Side-chain swaps in a minibinder against Metabacillus methionine aminopeptidase

Target, methionine aminopeptidase from Metabacillus (possibly a single domain): MKLLTFLENWYDANRKKHIEKMRLEGKCPICKGVGFETIATTYIGHTVECHSCNGTGLYTEWEKSNV

Starting binder, 83 residues: SSMIDAVLNIMDDPNDIANLVSQFGDVAIDEVRESGKPGADEAEKRIKDIADDGRDLALQTDTPQAVARDAMTRIMAIAAEFN

In silico complex, binder last:
Amino acid sequence: MKLLTFLENWYDANRKKHIEKMRLEGKCPICKGVGFETIATTYIGHTVECHSCNGTGLYTEWEKSNV
Amino acid sequence: SSMIDAVLNIMDDPNDIANLVSQFGDVAIDEVRESGKPGADEAEKRIKDIADDGRDLALQTDTPQAVARDAMTRIMAIAAEFN
């Protein structure tokens, strides 16, 4: 499907720039420094700890899990 | 969860988000057009309308990612019927 390929190519081209921006700001690239996520489901939405940074929102914690 | 979500999560500039919606619509229209299936002309028009409205609203809202997500999800659903 061309639509998915378009998005994959766009993401690959921009991912490195995003991570570098987050590194300079000290923020986890996944939650962008928030440390938690809100999950919308058929149930009322609730927050969960950002697994990628162990809830800290910190780039250094994300880096440990992704190096 | 979706590739749409992954892309929009790393975008901040409403102009870039609006441009993405427009480009996504263009790719979807090409895919539908190339299918040669019945109903393609109507689907192309619907995709164009969704993309144009989404582009314009993304430039006029505090939540451009949410607008784009809705538009792109609808566009993807239409295009998927023509693969």

The site comprised a helical stretch of the target, from L3 to K21, and loop residues M1, K2, I30 and K32. The binder's first helix lay along target L7, W10 and Y11, and its second covered L3 and F6. Salt bridges to target lysines flanked this nonpolar center. All structures and binding changes described here came from a computational model, and none was measured.

Mutant 1. Swapping I to L at position 10, in the binder's first helix, left predicted binding about the same. Leucine kept isoleucine's contacts with target W10, Y11, N14 and H18 and also reached R15. The two equally sized nonpolar side chains appeared interchangeable here, and the starting design remained the current lead.

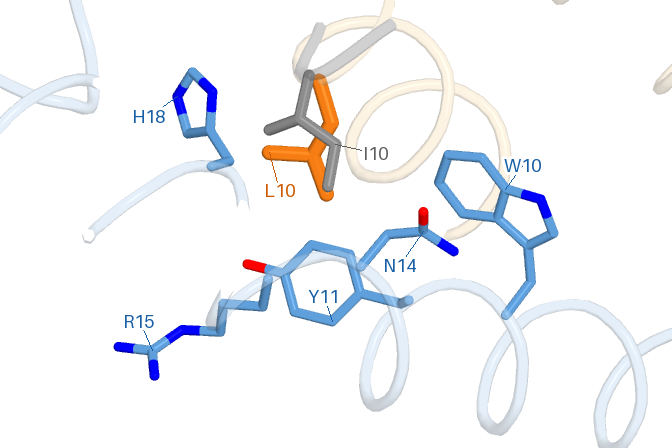
I to L at position 10 beside target W10, Y11, N14, R15 and H18, with the old side chain gray, the new one orange and target residues blue. The close-ups each come from a single predicted structure, whose polar contacts are dashed; a bond that most other predictions lack is treated as absent in the text.

Mutant 2. E to H at position 31, in the second helix, was computed to be neutral and was not kept. Glutamate had rested against target M1, whereas histidine only grazed K2. The contact with the target's first residue therefore seemed to contribute little.

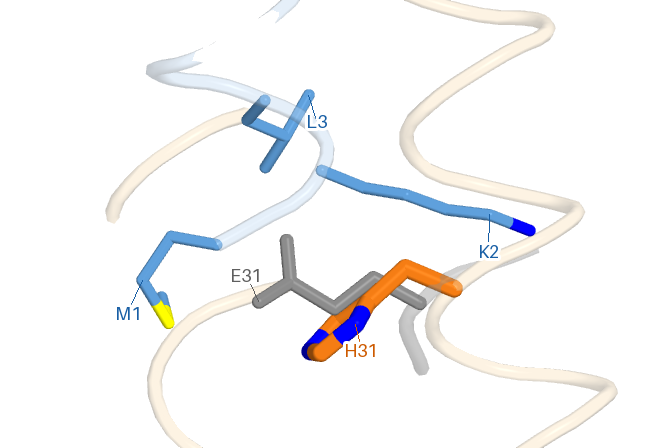
E to H at position 31, with target M1, K2 and L3.

Mutant 3. With L to I at position 20 and E to W at position 34, the design ranked level with the current lead, which stayed. Both swaps lay in the second helix. Isoleucine retained target F6 and added W10, while tryptophan gave up the salt bridge to K2 and found no lasting partner. Either both effects were small or they cancelled.

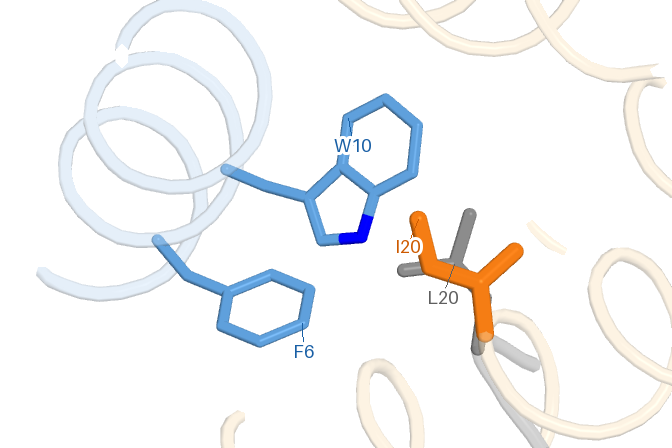
L to I at position 20, with target F6 and W10.

Mutant 4. N to A at position 9 and T to V at position 61 made no appreciable difference in silico and were dropped. Alanine could not reproduce asparagine's hydrogen bond to the backbone of target I30, but the bond from the binder's own backbone to K32 survived. Loop position 61 stayed clear of the target with either residue.

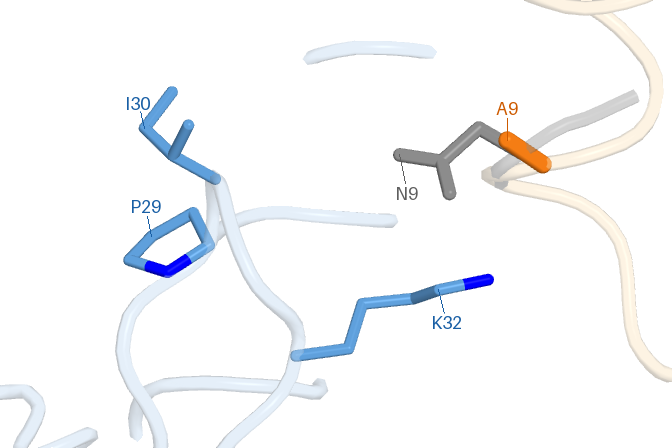
N to A at position 9, with target P29, I30 and K32.

Mutant 5. I to P at position 4, with I to N at position 10, was predicted to diminish binding and was rejected. The model could not place this binder reliably. Proline may have disrupted the first helix, where I4 had only brushed target L7, and polar asparagine may have been a poor cover for W10 and Y11. Their effects could not be separated.

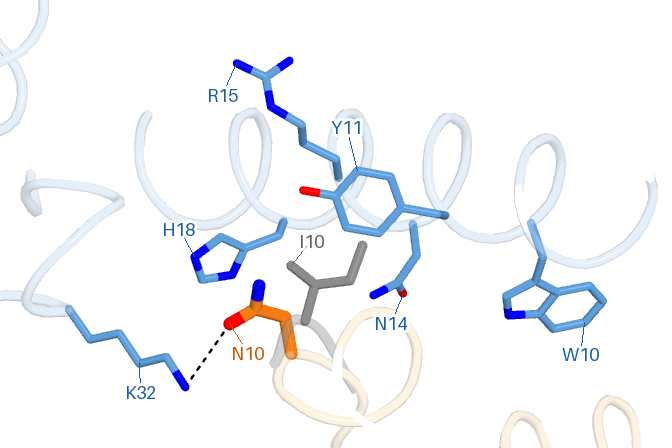
I to N at position 10, with target W10, Y11, N14, R15, H18 and K32.

Mutant 6. V to I at position 7 and M to L at position 11 tied with the current lead in the prediction and were not retained. Isoleucine met the same target L7, W10 and Y11, and leucine, in the adjoining loop, still touched W10. Both swaps preserved nonpolar character. Elsewhere, binder E31 gained a hydrogen bond to the target L3 backbone, and binder M3 lost target E8.

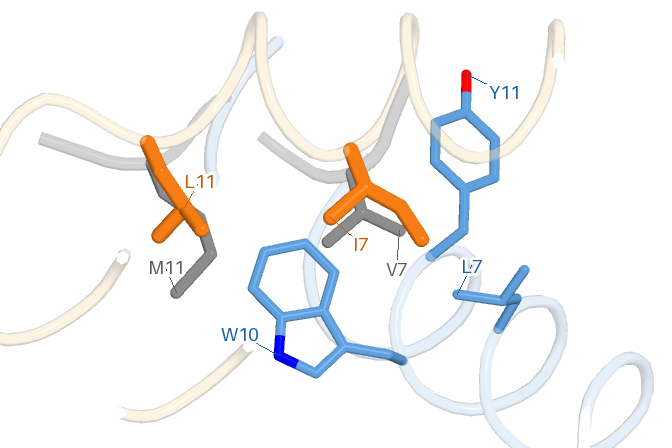
V to I at position 7 and M to L at position 11, with target L7, W10 and Y11.

Mutant 7. Combining V to A at position 27 with E to R at position 31 left the ranking essentially unchanged, so neither was adopted. The shorter alanine kept target F6 but lost K2 and L3, arginine merely skimmed M1, and binder E34 lost its salt bridge to K2. This end of the interface appeared to tolerate looser contact.

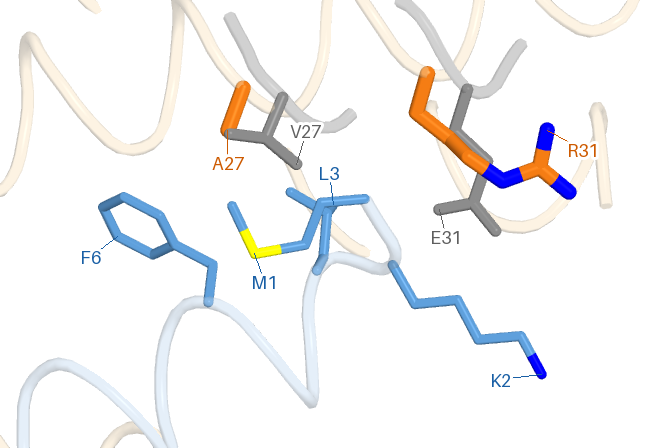
V to A at position 27 and E to R at position 31, with target M1, K2, L3 and F6.

Mutant 8. M to E at position 11 and A to Y at position 28 underperformed by a wide margin in silico and were discarded. No dependable binding geometry emerged. Glutamate put a charge where methionine had lain against target W10, and tyrosine put a large ring where alanine had met L3. Either could have been responsible.

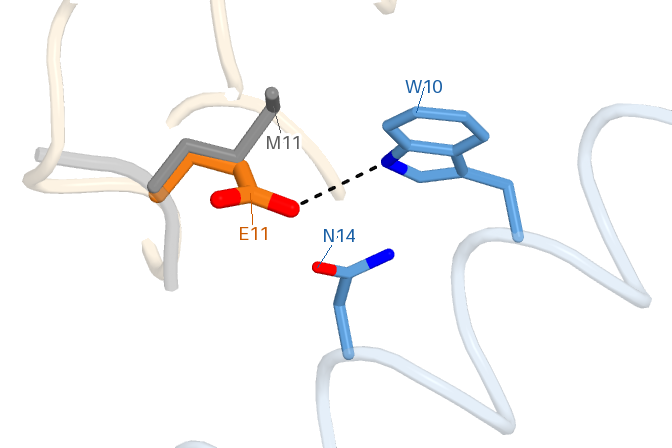
M to E at position 11, with target W10 and N14.

Mutant 9. I to R at position 10 and E to R at position 34 came out behind in the prediction and were set aside. Binder R10 kept target W10 and Y11 and hydrogen-bonded to Y11, but lost N14 and H18. R34 brought a positive charge near target K2, which gained a salt bridge to binder D30, and binder N9 lost its backbone bond to K32. Added positive charge plausibly suited this basic surface poorly.

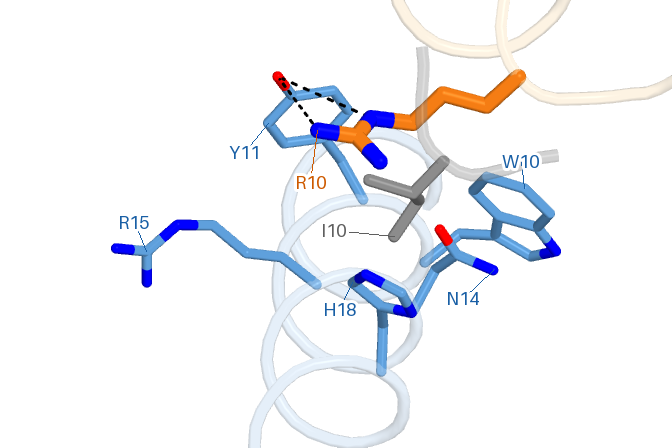
I to R at position 10, with target W10, Y11, N14, R15 and H18.

Mutant 10. I to M at position 10, together with F to Y at position 24, was computed to be neutral, leaving the current lead in place. Flexible, nonpolar methionine kept isoleucine's partners and added target R15. Tyrosine covered L3, F6 and L7 as phenylalanine had, with no evident gain from its hydroxyl. Binder M3 lost target E8.

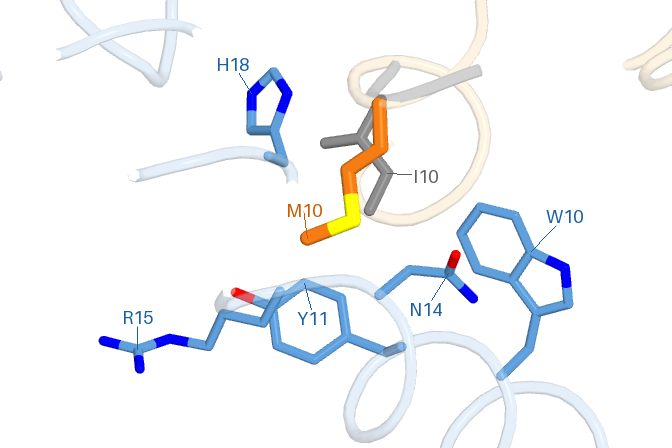
I to M at position 10, with target W10, Y11, N14, R15 and H18.

Mutant 11. E to K at position 34 neither boosted nor diminished predicted binding and was not kept. The salt bridge with target K2 gave way to two neighboring positive charges. Tolerance of this reversal suggested that the bridge mattered little and that mutant 9 had suffered mainly at position 10.

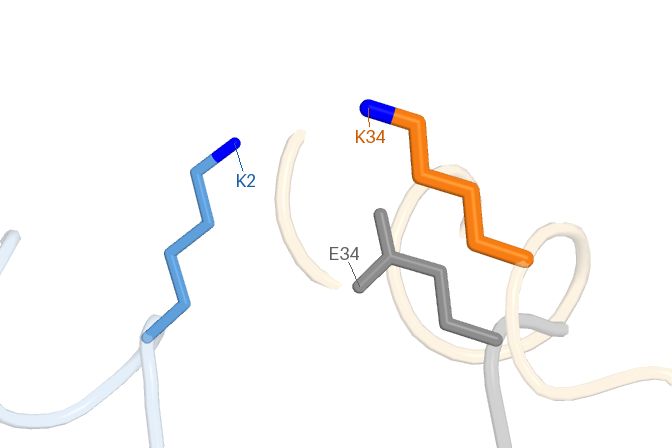
E to K at position 34, with target K2.

Mutant 12. N to Y at position 9 was predicted to boost binding, and this mutant became the current lead. Tyrosine preserved the hydrogen bonds to the target I30 backbone and to K32, and it also lay against K32. A ring against lysine's hydrocarbon stem could explain a gain that neither asparagine nor alanine offered. Elsewhere, binder D16 formed a salt bridge with target K17, and target W10 gained binder Q23 while losing I10.

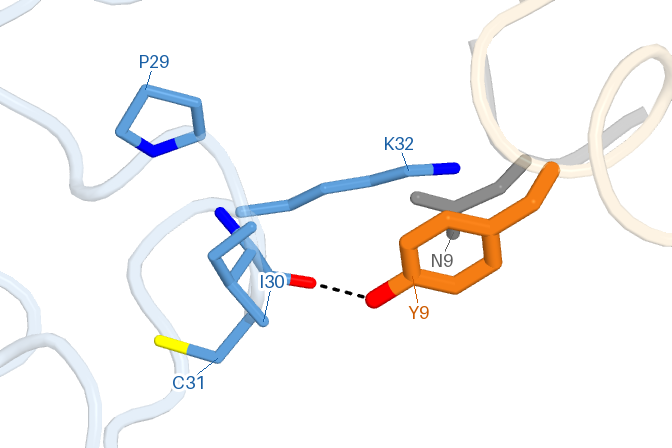
N to Y at position 9, with target P29, I30, C31 and K32.

Mutant 13. I to L at position 10 and E to Q at position 31 ranked worse and were rejected. Leucine matched isoleucine's contacts with target Y11, N14, R15 and H18. Glutamine hydrogen-bonded to the K2 backbone, which glutamate had only approached, but binder D16 lost its bridge to K17. That loss may have contributed, although the local contacts did not explain the decline.

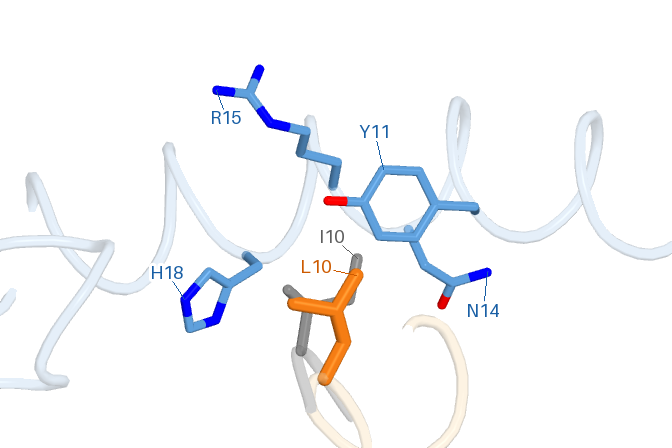
I to L at position 10, with target Y11, N14, R15 and H18.

Mutant 14. Y to F at position 9 and I to Y at position 10 were computed to be unfavorable and were not carried forward. Phenylalanine still lay against target K32 but lacked a hydroxyl, and the hydrogen bonds to I30 and K32 disappeared. The bulkier Y10 kept isoleucine's partners, while binder D12 lost its salt bridge to K21. The missing polar contacts were a likely cause, but neither swap was isolated.

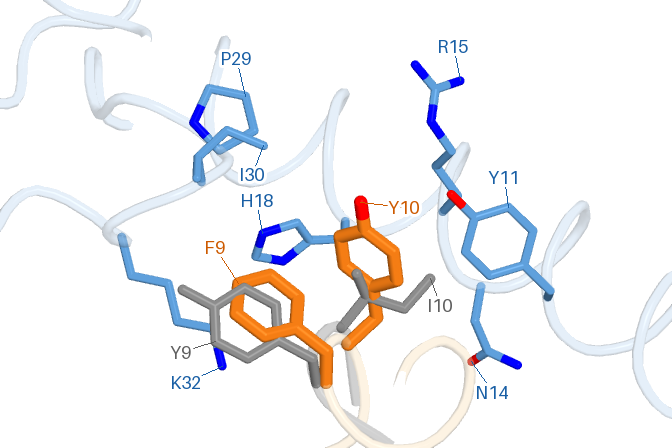
Y to F at position 9 and I to Y at position 10, with target Y11, N14, R15, H18, P29, I30 and K32.

Mutant 15. D to Q at position 12, in the loop after the first helix, underperformed in silico, so aspartate stayed. Its salt bridge to target K21 became a hydrogen bond from an uncharged side chain. As the only swap, this implied that negative charge was useful beside K21.

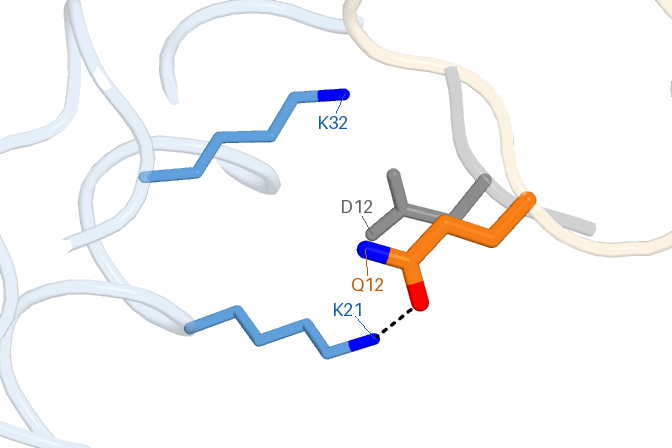
D to Q at position 12, with target K21 and K32.

Mutant 16. N to S at position 83, the binder's last residue, had no clear effect on predicted binding and was dropped. Asparagine had made only glancing contact with target M1, and serine made none that persisted, consistent with a peripheral position.

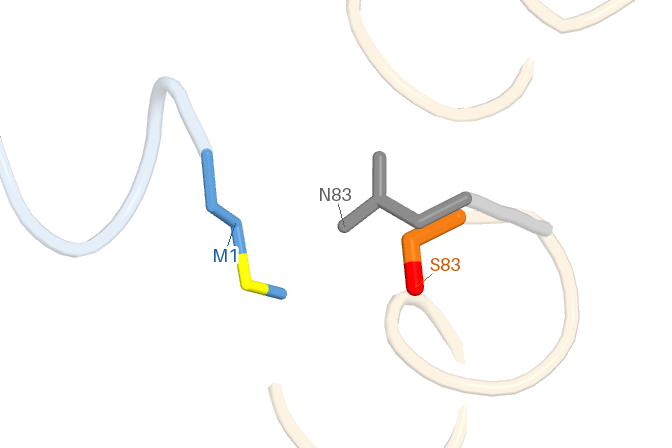
N to S at position 83, with target M1.

Mutant 17. M to A at position 3 and I to Q at position 10 came out behind in the prediction, and the current lead stood. Methionine had spanned target L7, E8 and Y11, whereas alanine scarcely reached L7. Glutamine kept Y11 and H18 and made a backbone hydrogen bond to N14, but no longer nestled against N14 or R15. Binder E31 gained contact with M1. Both swaps reduced nonpolar coverage, the probable cost.

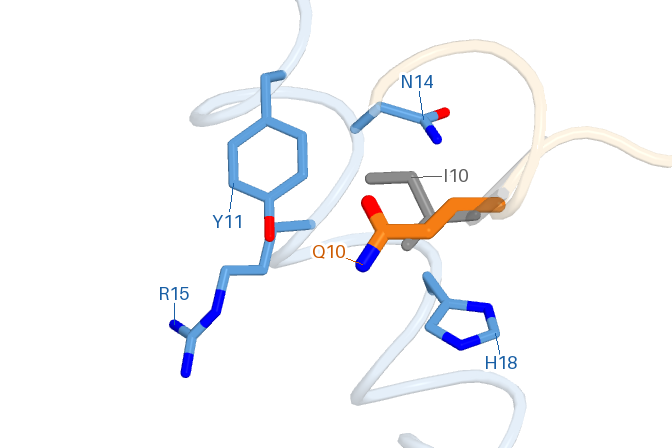
I to Q at position 10, with target Y11, N14, R15 and H18.

Mutant 18. V to L at position 7 and F to A at position 24 outperformed the current lead in silico and replaced it. Leucine kept target W10 and Y11 and traded target L7 for N14. Alanine retained F6 but released L3 and L7. Binder Q23 now hydrogen-bonded to W10, and M76, in the fourth helix, reached target L7. Lengthening one side chain while shrinking the other may have let the helices seat better, though the credit could not be divided.

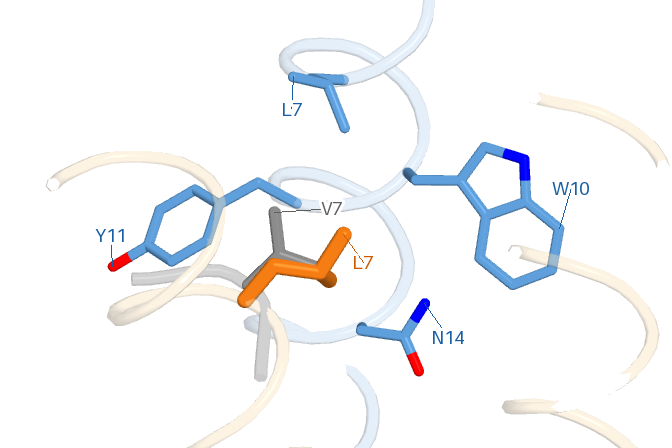
V to L at position 7, with target L7, W10, Y11 and N14.

Mutant 19. I to L at position 10 and A to E at position 28 were computed to be favorable and gave a new current lead. Leucine kept target Y11, N14, R15 and H18, and glutamate, like alanine, touched L3. Binder I4 gained target L7 and M76 moved from L7 to L3, while E31 lost a hydrogen bond to the M1 backbone and E34 its bridge to K2. Leucine alone had been neutral earlier, hinting at a role for E28 or the altered background, but the contacts gave no clear explanation.

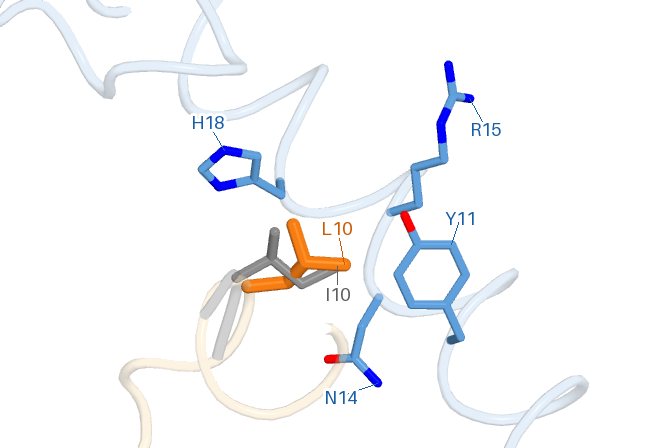
I to L at position 10, with target Y11, N14, R15 and H18.

Mutant 19 was the best design overall, ranking far better than the start, with a confidently predicted interface. It carried V to L at position 7, N to Y at 9, I to L at 10, F to A at 24 and A to E at 28.

Final binder: SSMIDALLYLMDDPNDIANLVSQAGDVEIDEVRESGKPGADEAEKRIKDIADDGRDLALQTDTPQAVARDAMTRIMAIAAEFN

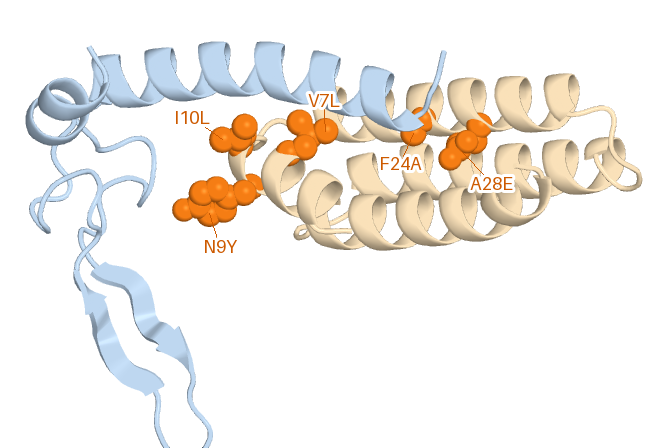
The final complex, with the target pale blue, the binder pale orange and side chains that differ from the start as orange spheres.

For this target, the predictions favored nonpolar side chains at binder positions 3, 7, 10 and 11, covering the helical face from target L7 to H18. At position 10, leucine, isoleucine and methionine were all accommodated. In the second helix, L20, Q23, A24 and V27 covered target F6, with Q23 also hydrogen-bonding to W10. Alanine at 24 was favored alongside leucine at 7, and glutamate at 28 alongside leucine at 10. On the lysine-rich flank, the model preferred tyrosine at 9, able both to lie against target K32 and to hydrogen-bond to I30, and aspartate at 12 opposite K21, with D16 facing K17. Positions 34, 61 and 83 appeared permissive.

The predictions argued against removing the charge at position 12. With less certainty, because these swaps came in pairs, they also disfavored polar or charged residues at 10 and 11, tyrosine at 10 or 28, phenylalanine at 9, alanine at 3 and proline in the first helix.